# Side-chain substitutions at a nanobody interface with a PRC-barrel protein

The target is a PRC-barrel domain-containing protein from Bacillota.

Target sequence: MAKASDLRKDVIDIRTGRRLGELIDVEIDEKSGRITAIIVPGEGRWFGLWGGGPDIVIPWTKIVCIGPDCILVEIERPMPV

Starting nanobody, numbered sequentially rather than by an antibody scheme: EVQLVESGGGLVQPGGSLRLSCAASRFTSIFRRMYWVRQAPGKGLEWVSEINGFNGRTKYPDSVKGRFTISRDNAKNTLYLQMNSLRPEDTAVYYCAAERAVVVDEEDDDYYYRGQGTLVTVSS

All structures and effects described here are predictions from modelling, and none has been checked by experiment.

## The binder's three CDR loops

The first candidate has isoleucine in place of Gly53 in the binder's CDR2 and arginine in place of Glu99 in CDR3. The starting design, which serves as the baseline, cannot be placed reliably on the target, so neither original residue has assignable contacts. Predicted binding is essentially unchanged. The added bulk and reversed charge leave the placement uncertain, and neither substitution is kept.

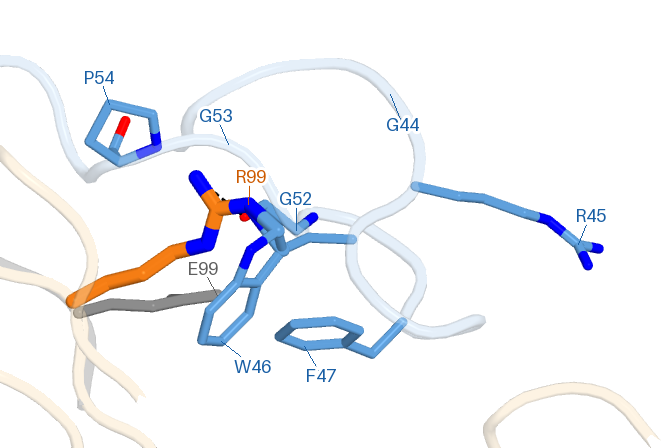
Arginine in place of binder Glu99, with the old side chain gray, the new one orange and target residues, including Arg45, Trp46 and Phe47, blue. Each close-up shows one of several predicted models, with close polar atoms joined by dashes; the text goes by what most predictions agree on, which may be fewer bonds.

The next candidate puts phenylalanine in place of Tyr35 in CDR1 and glutamine in place of Tyr111 in CDR3, again with no known partners for the old residues. The pair is predicted to weaken binding and is set aside. One site loses a hydroxyl and the other an aromatic ring, but without a dependable structure the cost cannot be traced to either.

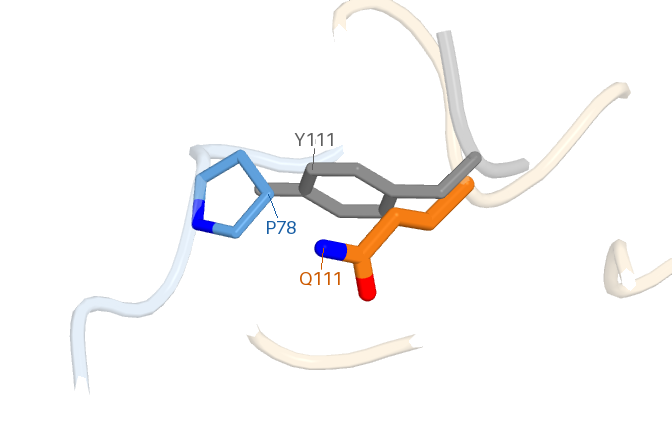
Glutamine in place of binder Tyr111 near target Pro78, with the old binder superposed on the new pose.

Tyrosine in place of Ala101 enlarges a CDR3 residue whose contacts are likewise undefined. This substitution is computed to be unfavorable, and alanine stays. The ring may be hard to accommodate, although the complex is too uncertain to show a clash.

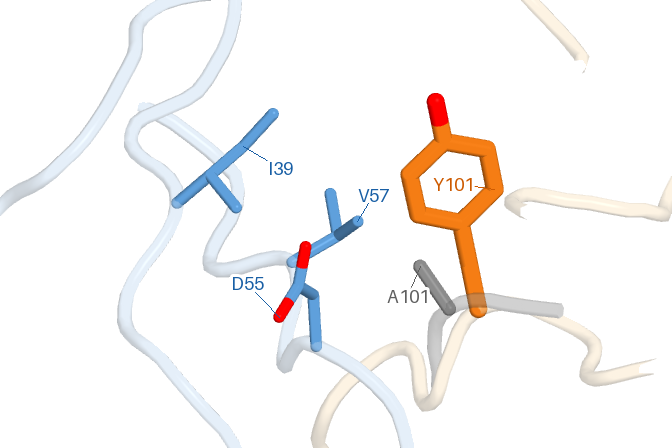
Tyrosine in place of binder Ala101, with target Ile39, Asp55 and Val57.

Another candidate combines threonine in place of Asn52 in CDR2 with tyrosine in place of Val102 and phenylalanine in place of Tyr111 in CDR3. None of the old residues has an established partner. Predicted binding is improved, and all three substitutions enter the baseline.

The complex now has a defined pose. Binder Tyr102 rests against target Pro54, Met79 and Pro80, while its backbone hydrogen-bonds to the backbones of target Asp55 and Val57, as neighboring strands do. Binder Phe111 also meets target Pro54, whereas Thr52 has no consistent partner. Aromatic faces pack well against proline rings, which may help seat CDR3 along the target strand, but no single substitution can be given the credit.

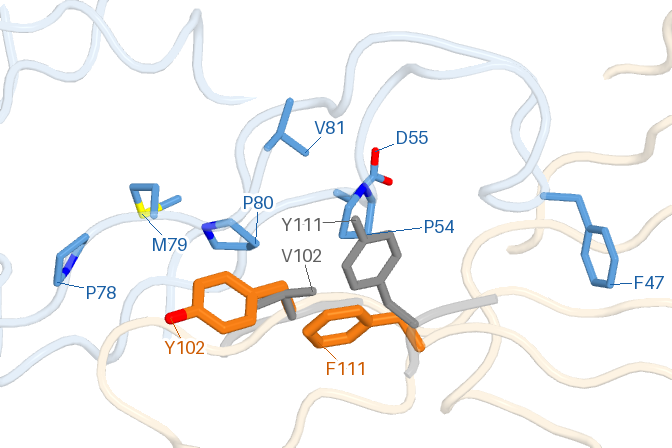
Tyrosine in place of binder Val102 and phenylalanine in place of Tyr111, with target residues including Pro54, Asp55, Met79 and Pro80.

## CDR1 and positions in the other loops

Phenylalanine in place of Asn55 alters a CDR2 residue that makes no sustained contact with the target. Predicted binding is reduced, so the baseline keeps asparagine. The variant has no reliable placement, and the contacts offer no explanation for the loss.

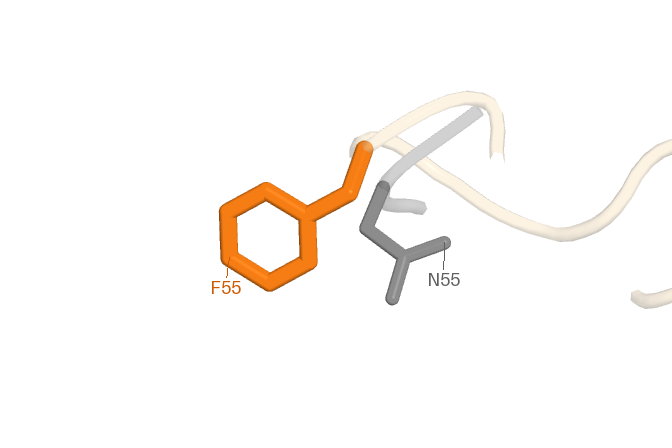
Phenylalanine in place of binder Asn55, with the variant superposed on the earlier pose and no target residue near enough to draw.

The following candidate has valine in place of Tyr35 and phenylalanine in place of Tyr113. Binder Tyr35 only grazes target Trp46 and Phe47, and Tyr113 in CDR3 has no regular partner. The combination is computed to be unfavorable and is discarded. The pose becomes uncertain, perhaps because one or both tyrosines help shape the binder itself.

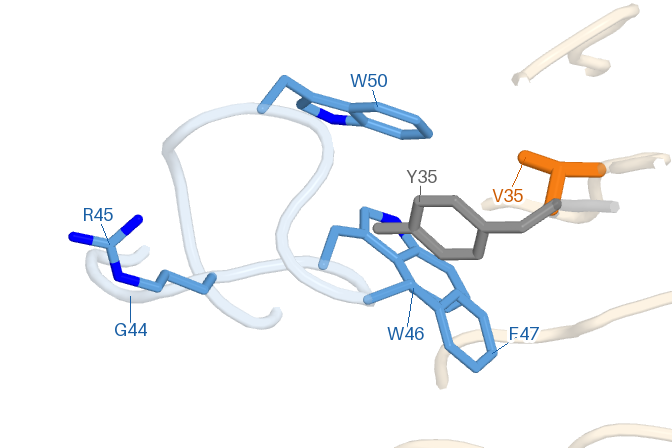
Valine in place of binder Tyr35, with target residues including Trp46, Phe47 and Trp50.

Lysine in place of Arg32 preserves a positive charge in CDR1. The arginine forms salt bridges with target Asp25 and Asp55 and lies against target Ile39. The substitution is predicted to weaken binding greatly and is not kept. No dependable pose remains, suggesting that charge alone is insufficient in this arrangement: arginine's broad guanidinium group may span two carboxylates in a way that lysine's amine cannot.

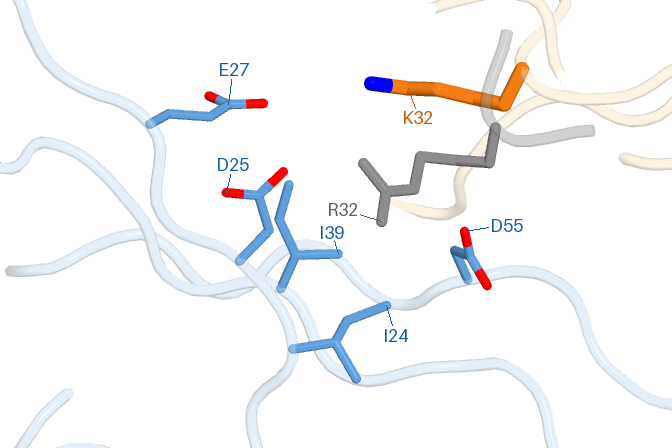
Lysine in place of binder Arg32, with target residues including Asp25, Ile39 and Asp55.

Leucine in place of Tyr35 revisits the binder residue that brushes target Trp46 and Phe47, this time on its own. Predicted binding is reduced, and tyrosine remains. The placement is again unresolved. An aliphatic side chain apparently cannot stand in for this tyrosine, though its slight target contacts do not show why.

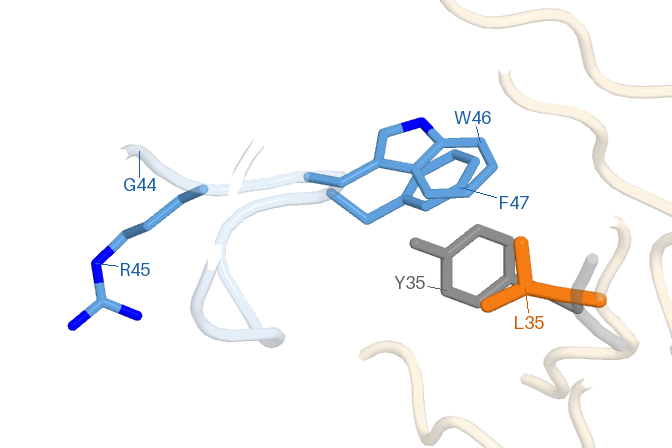
Leucine in place of binder Tyr35, with target Gly44, Arg45, Trp46 and Phe47.

## CDR2 and the start of CDR3

The next candidate pairs phenylalanine in place of Asn55 with lysine in place of Glu99. Binder Asn55 lacks a steady partner, and Glu99 makes only glancing contact with target Phe47 and Pro54. The pair is predicted to strengthen binding and becomes part of the baseline.

The binder shifts on the target. Its Phe55 settles against target Ala4, Leu23, Ile24, Asp25 and Val26, and its Phe54 gains contact with target Val26. The backbones of binder Gly53, Phe54 and Phe55 hydrogen-bond to target Asp25. Binder Lys99 lies along target Pro54 and Asp55 and hydrogen-bonds to the backbone of target Gly51. Meanwhile, binder Arg32 gives up its salt bridge to Asp25 and its packing against Ile39 and Asp55.

Since Phe55 alone is computed to be unfavorable, Lys99 makes the difference in this setting. Replacing a negative charge near target Asp55 with a positive one may permit a pose in which the CDR2 ring finds a nonpolar surface.

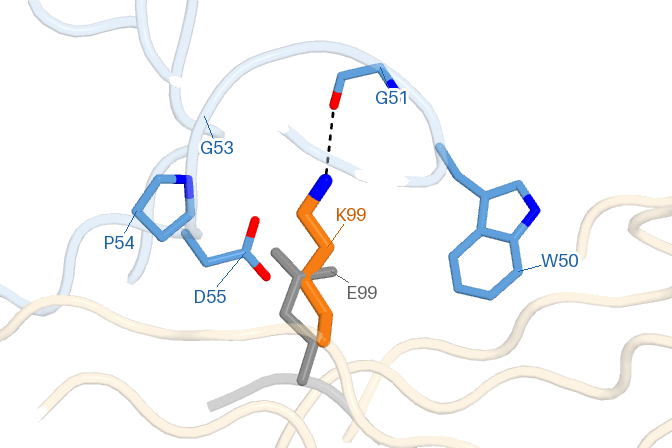
Lysine in place of binder Glu99 near target Gly51, Pro54 and Asp55, with the old binder superposed on the new pose.

Histidine in place of binder Gly53 is then combined with threonine in place of Phe55. Both old residues bond to target Asp25 through their backbones, and the ring covers the patch around target Leu23 and Val26. Predicted binding is sharply reduced, and the baseline stands. The variant cannot be positioned reliably. Threonine probably covers less of the patch, and histidine may disturb a turn suited to glycine, but the effects cannot be separated.

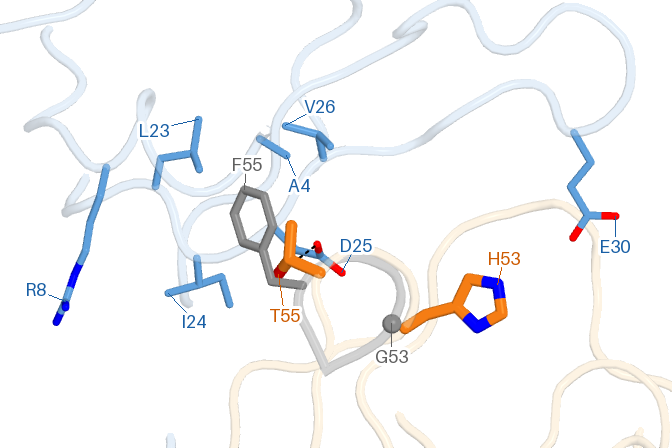
Threonine in place of binder Phe55 and histidine in place of binder Gly53, with target residues including Ala4, Leu23, Asp25 and Val26.

## The middle of CDR3 and accompanying sites

One candidate carries serine in place of Arg57, lysine in place of Tyr102 and proline in place of Asp105. Binder Arg57 lies against the like-charged target Arg8, while Tyr102 touches target Pro54 and Pro80 and pairs with the target strand. Binder Asp105 forms a salt bridge with target Lys62, nestles against Ile75, Glu76 and Arg77, and hydrogen-bonds to the backbones of the last two. The set is computed to be strongly unfavorable and is dropped. No clear pose survives, so any relief of repulsion at Arg8 is probably outweighed by the loss of these contacts.

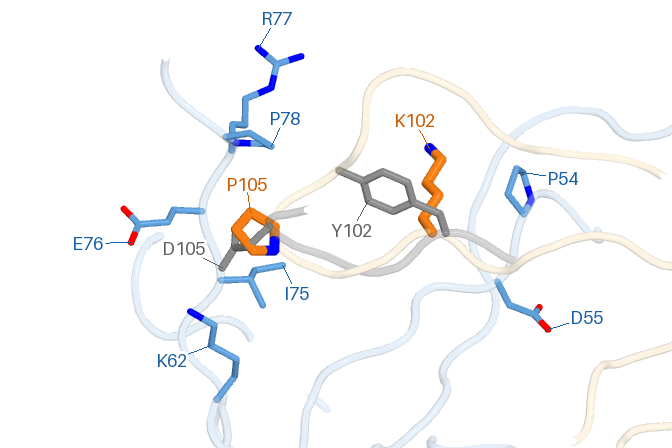
Proline in place of binder Asp105 and lysine in place of Tyr102, with target residues including Pro54, Lys62, Glu76 and Arg77.

A related candidate has lysine in place of Thr52, tryptophan in place of Arg57 and leucine in place of Asp105. These binder residues respectively skim target Asp25, adjoin target Arg8 and engage the site around target Lys62. Predicted binding is greatly reduced, and none is retained. The new contacts are indeterminate. Leucine cannot reproduce aspartate's polar bonds, although the bulkier CDR2 residues could also contribute.

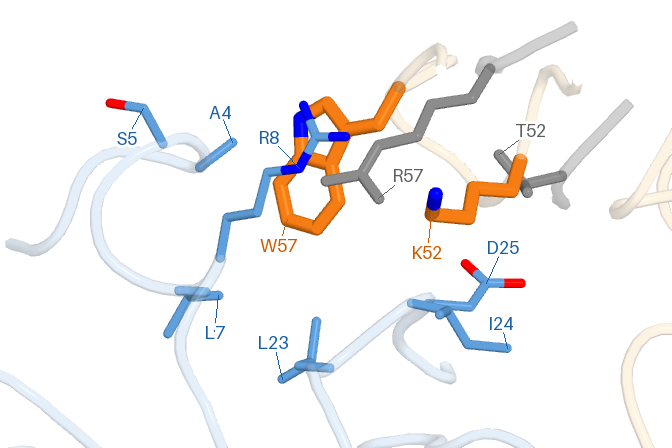
Tryptophan in place of binder Arg57 and lysine in place of Thr52, with target residues including Arg8, Leu23 and Asp25.

Glutamate in place of Asp105 lengthens the binder side chain that links target Lys62 with the backbone of Glu76 and Arg77. It is predicted to weaken binding, so aspartate stays. Glutamate keeps the salt bridge and hydrogen bonds, remaining close to the negative Glu76, and binder Val37 gains contact with target Leu49. The contacts therefore do not explain the decline, though the shorter acid may fit with less strain.

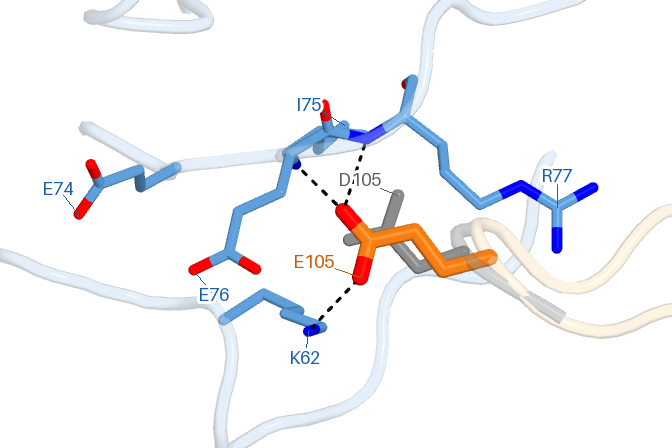
Glutamate in place of binder Asp105, with target Lys62 and Glu74 through Arg77.

Next come phenylalanine in place of Tyr35, serine in place of Lys99 and lysine in place of Arg100. Binder Tyr35 has no persistent target contact in this pose, Lys99 reaches target Gly51, Pro54 and Asp55, and Arg100 leans on Pro54 while pairing with the Asp55 backbone. Together they are predicted to weaken binding substantially and are not adopted. The complex becomes ill-defined. Serine is probably too short to replace lysine's contacts, but the other substitutions may share the cost.

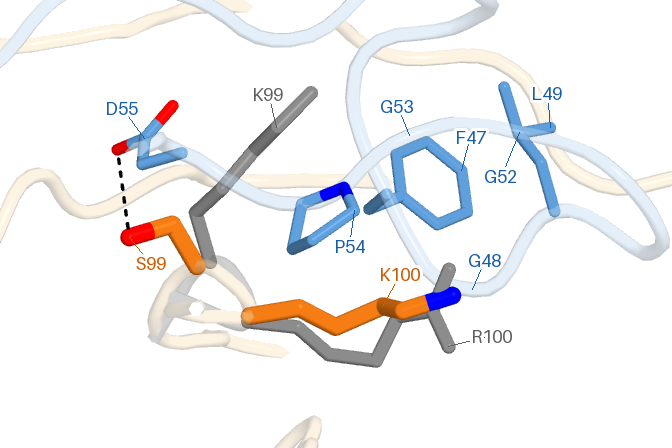
Serine in place of binder Lys99 and lysine in place of Arg100, with target residues including Phe47, Pro54 and Asp55.

Within CDR3, leucine in place of Tyr102 accompanies arginine in place of Glu107 and phenylalanine in place of Tyr112. Binder Tyr102 contacts target Pro54 and Pro80, Glu107 just reaches target Arg77, and Tyr112 has no stable partner. The candidate is computed to be highly unfavorable and is set aside. With its placement unresolved, plausible causes include losing the ring beside the prolines and bringing a positive charge toward Arg77.

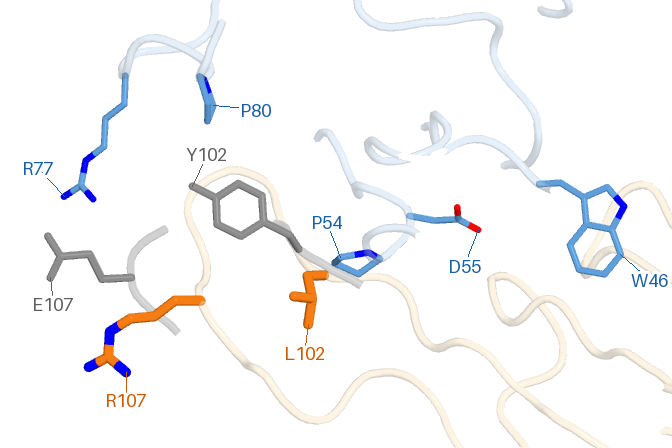
Leucine in place of binder Tyr102 and arginine in place of Glu107, with target residues including Pro54, Arg77 and Pro80.

Tyrosine in place of Phe54 is paired with valine in place of Asp105. Binder Phe54 covers target Val26 and Ile28 and bonds through its backbone to Asp25, while Asp105 occupies the site beside target Lys62. Predicted binding is much reduced, leaving the baseline as it is. No trustworthy pose emerges. Valine removes the carboxylate, and the added hydroxyl may be poorly suited to a nonpolar patch, so either could be responsible.

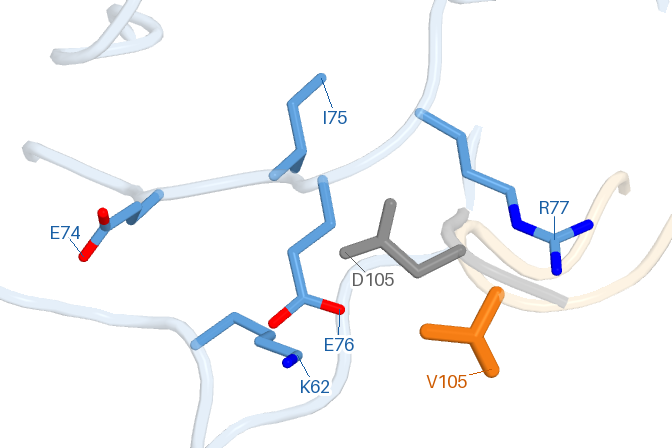
Valine in place of binder Asp105, with target residues including Lys62, Ile75, Glu76 and Arg77.

## Along the length of CDR3

Aspartate in place of Tyr112 puts a small acid at a binder position with no lasting target contact. Predicted binding is greatly improved, and the substitution joins the baseline.

Asp112 has no steady partner on the target either. Elsewhere, binder Phe31 gains contact with target Glu27, binder Leu45 with target Trp50 and binder Thr52 with target Asp25, while binder Lys99 loses its packing against target Asp55. The benefit thus appears indirect. Removing the ring or adding the charge may alter how CDR3 sits against the framework, allowing the target's Trp50 loop to approach more closely.

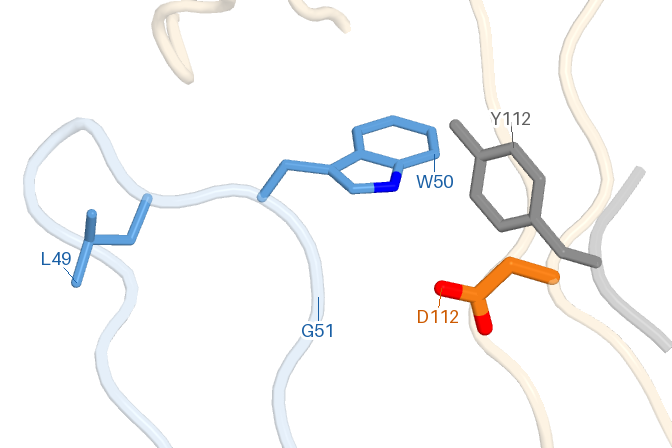
Aspartate in place of binder Tyr112, with target Leu49, Trp50 and Gly51.

Another candidate introduces methionine in place of Ala97, arginine in place of Asp105 and glutamine in place of Glu106. Binder Ala97 sits against target Trp50, Asp105 bonds to target Lys62 and the nearby backbone, and Glu106 lightly touches target Arg77. The combination is computed to be strongly unfavorable and is not kept.

None of the new residues holds a consistent target contact. Binder Phe31, Tyr102 and Val103 also lose target Glu27, Met79 and Pro59 respectively, although binder Ala101 gains target Asp55. Charge reversal beside Lys62 and crowding at Trp50 are both plausible causes.

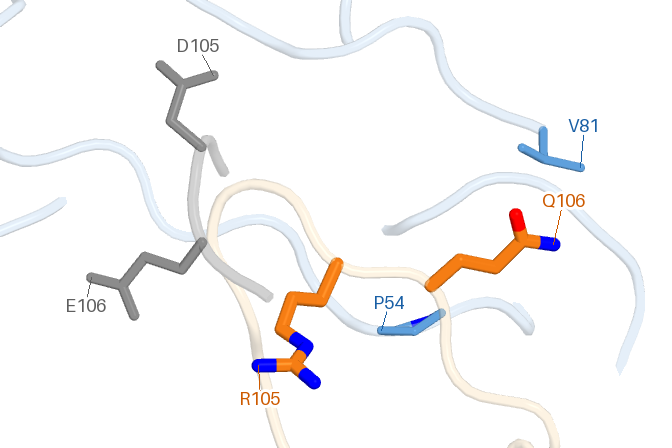
Arginine in place of binder Asp105 and glutamine in place of Glu106, with target Pro54 and Val81 and the old binder superposed on the new pose.

Proline in place of Ala101 changes a binder residue in marginal contact with target Pro54, Asp55 and Val57. It is predicted to weaken binding, and alanine is retained. Proline makes the same light contacts, and binder Phe31 gains target Glu30, but binder Arg100 loses both its packing against Pro54 and its backbone hydrogen bond with Asp55. Proline's constrained backbone probably pulls its neighbor out of alignment with the target strand.

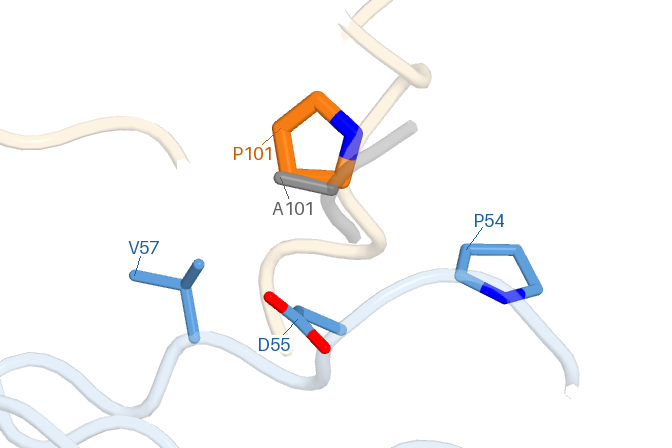
Proline in place of binder Ala101, with target Pro54, Asp55 and Val57.

## The interface as a whole

The best design carries Thr52, Phe55, Lys99, Tyr102, Phe111 and Asp112. Its predicted binding is greatly improved over the start, and its interface is modelled with confidence.

Final sequence: EVQLVESGGGLVQPGGSLRLSCAASRFTSIFRRMYWVRQAPGKGLEWVSEITGFFGRTKYPDSVKGRFTISRDNAKNTLYLQMNSLRPEDTAVYYCAAKRAYVVDEEDDDFDYRGQGTLVTVSS

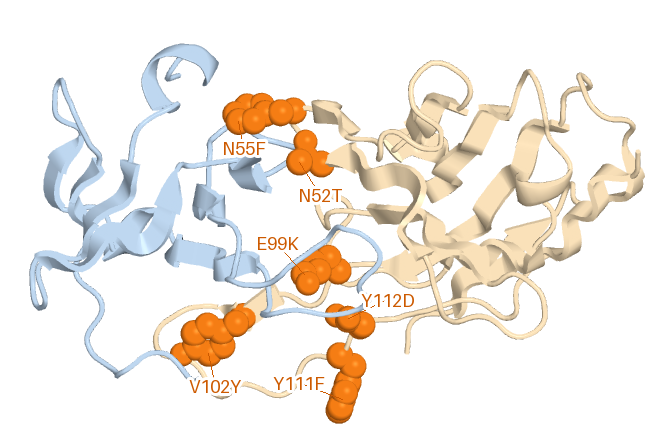
The whole final complex, with the target pale blue, the binder pale orange and side chains that differ from the start as orange spheres.

The predictions favor a CDR3 that runs along the target strand, with the backbones of binder Arg100, Tyr102 and Val104 pairing with target Asp55 and Val57. An aromatic side chain at binder position 102 suits target Pro54, Ile56, Met79 and Pro80, and valines at 103 and 104 extend the nonpolar contact. At 105, aspartate is preferred even over glutamate for engaging target Lys62 and the backbone of Glu76 and Arg77.

In CDR2, the favored arrangement is glycine at 53 followed by phenylalanines at 54 and 55, offering backbone hydrogen bonds to target Asp25 and rings to the surface around Leu23, Val26 and Ile28. Phe55 is favored only alongside binder Lys99, which in the final complex meets target Trp46 and the backbone of target Gly53. Binder Arg33 supplies a salt bridge to target Asp55. Target Trp46 also contacts binder Trp47, and target Trp50 is received by binder Leu45, Ala97 and Arg114. Aspartate is preferred to tyrosine at binder position 112 despite having no steady target contact.

The predictions argue against tyrosine or proline at binder position 101 and, in the earlier pose, against lysine at 32 or leucine at 35. They also disfavor every candidate that removes the acid at 105 or the ring at 55 or 102, although each of those losses comes with other substitutions.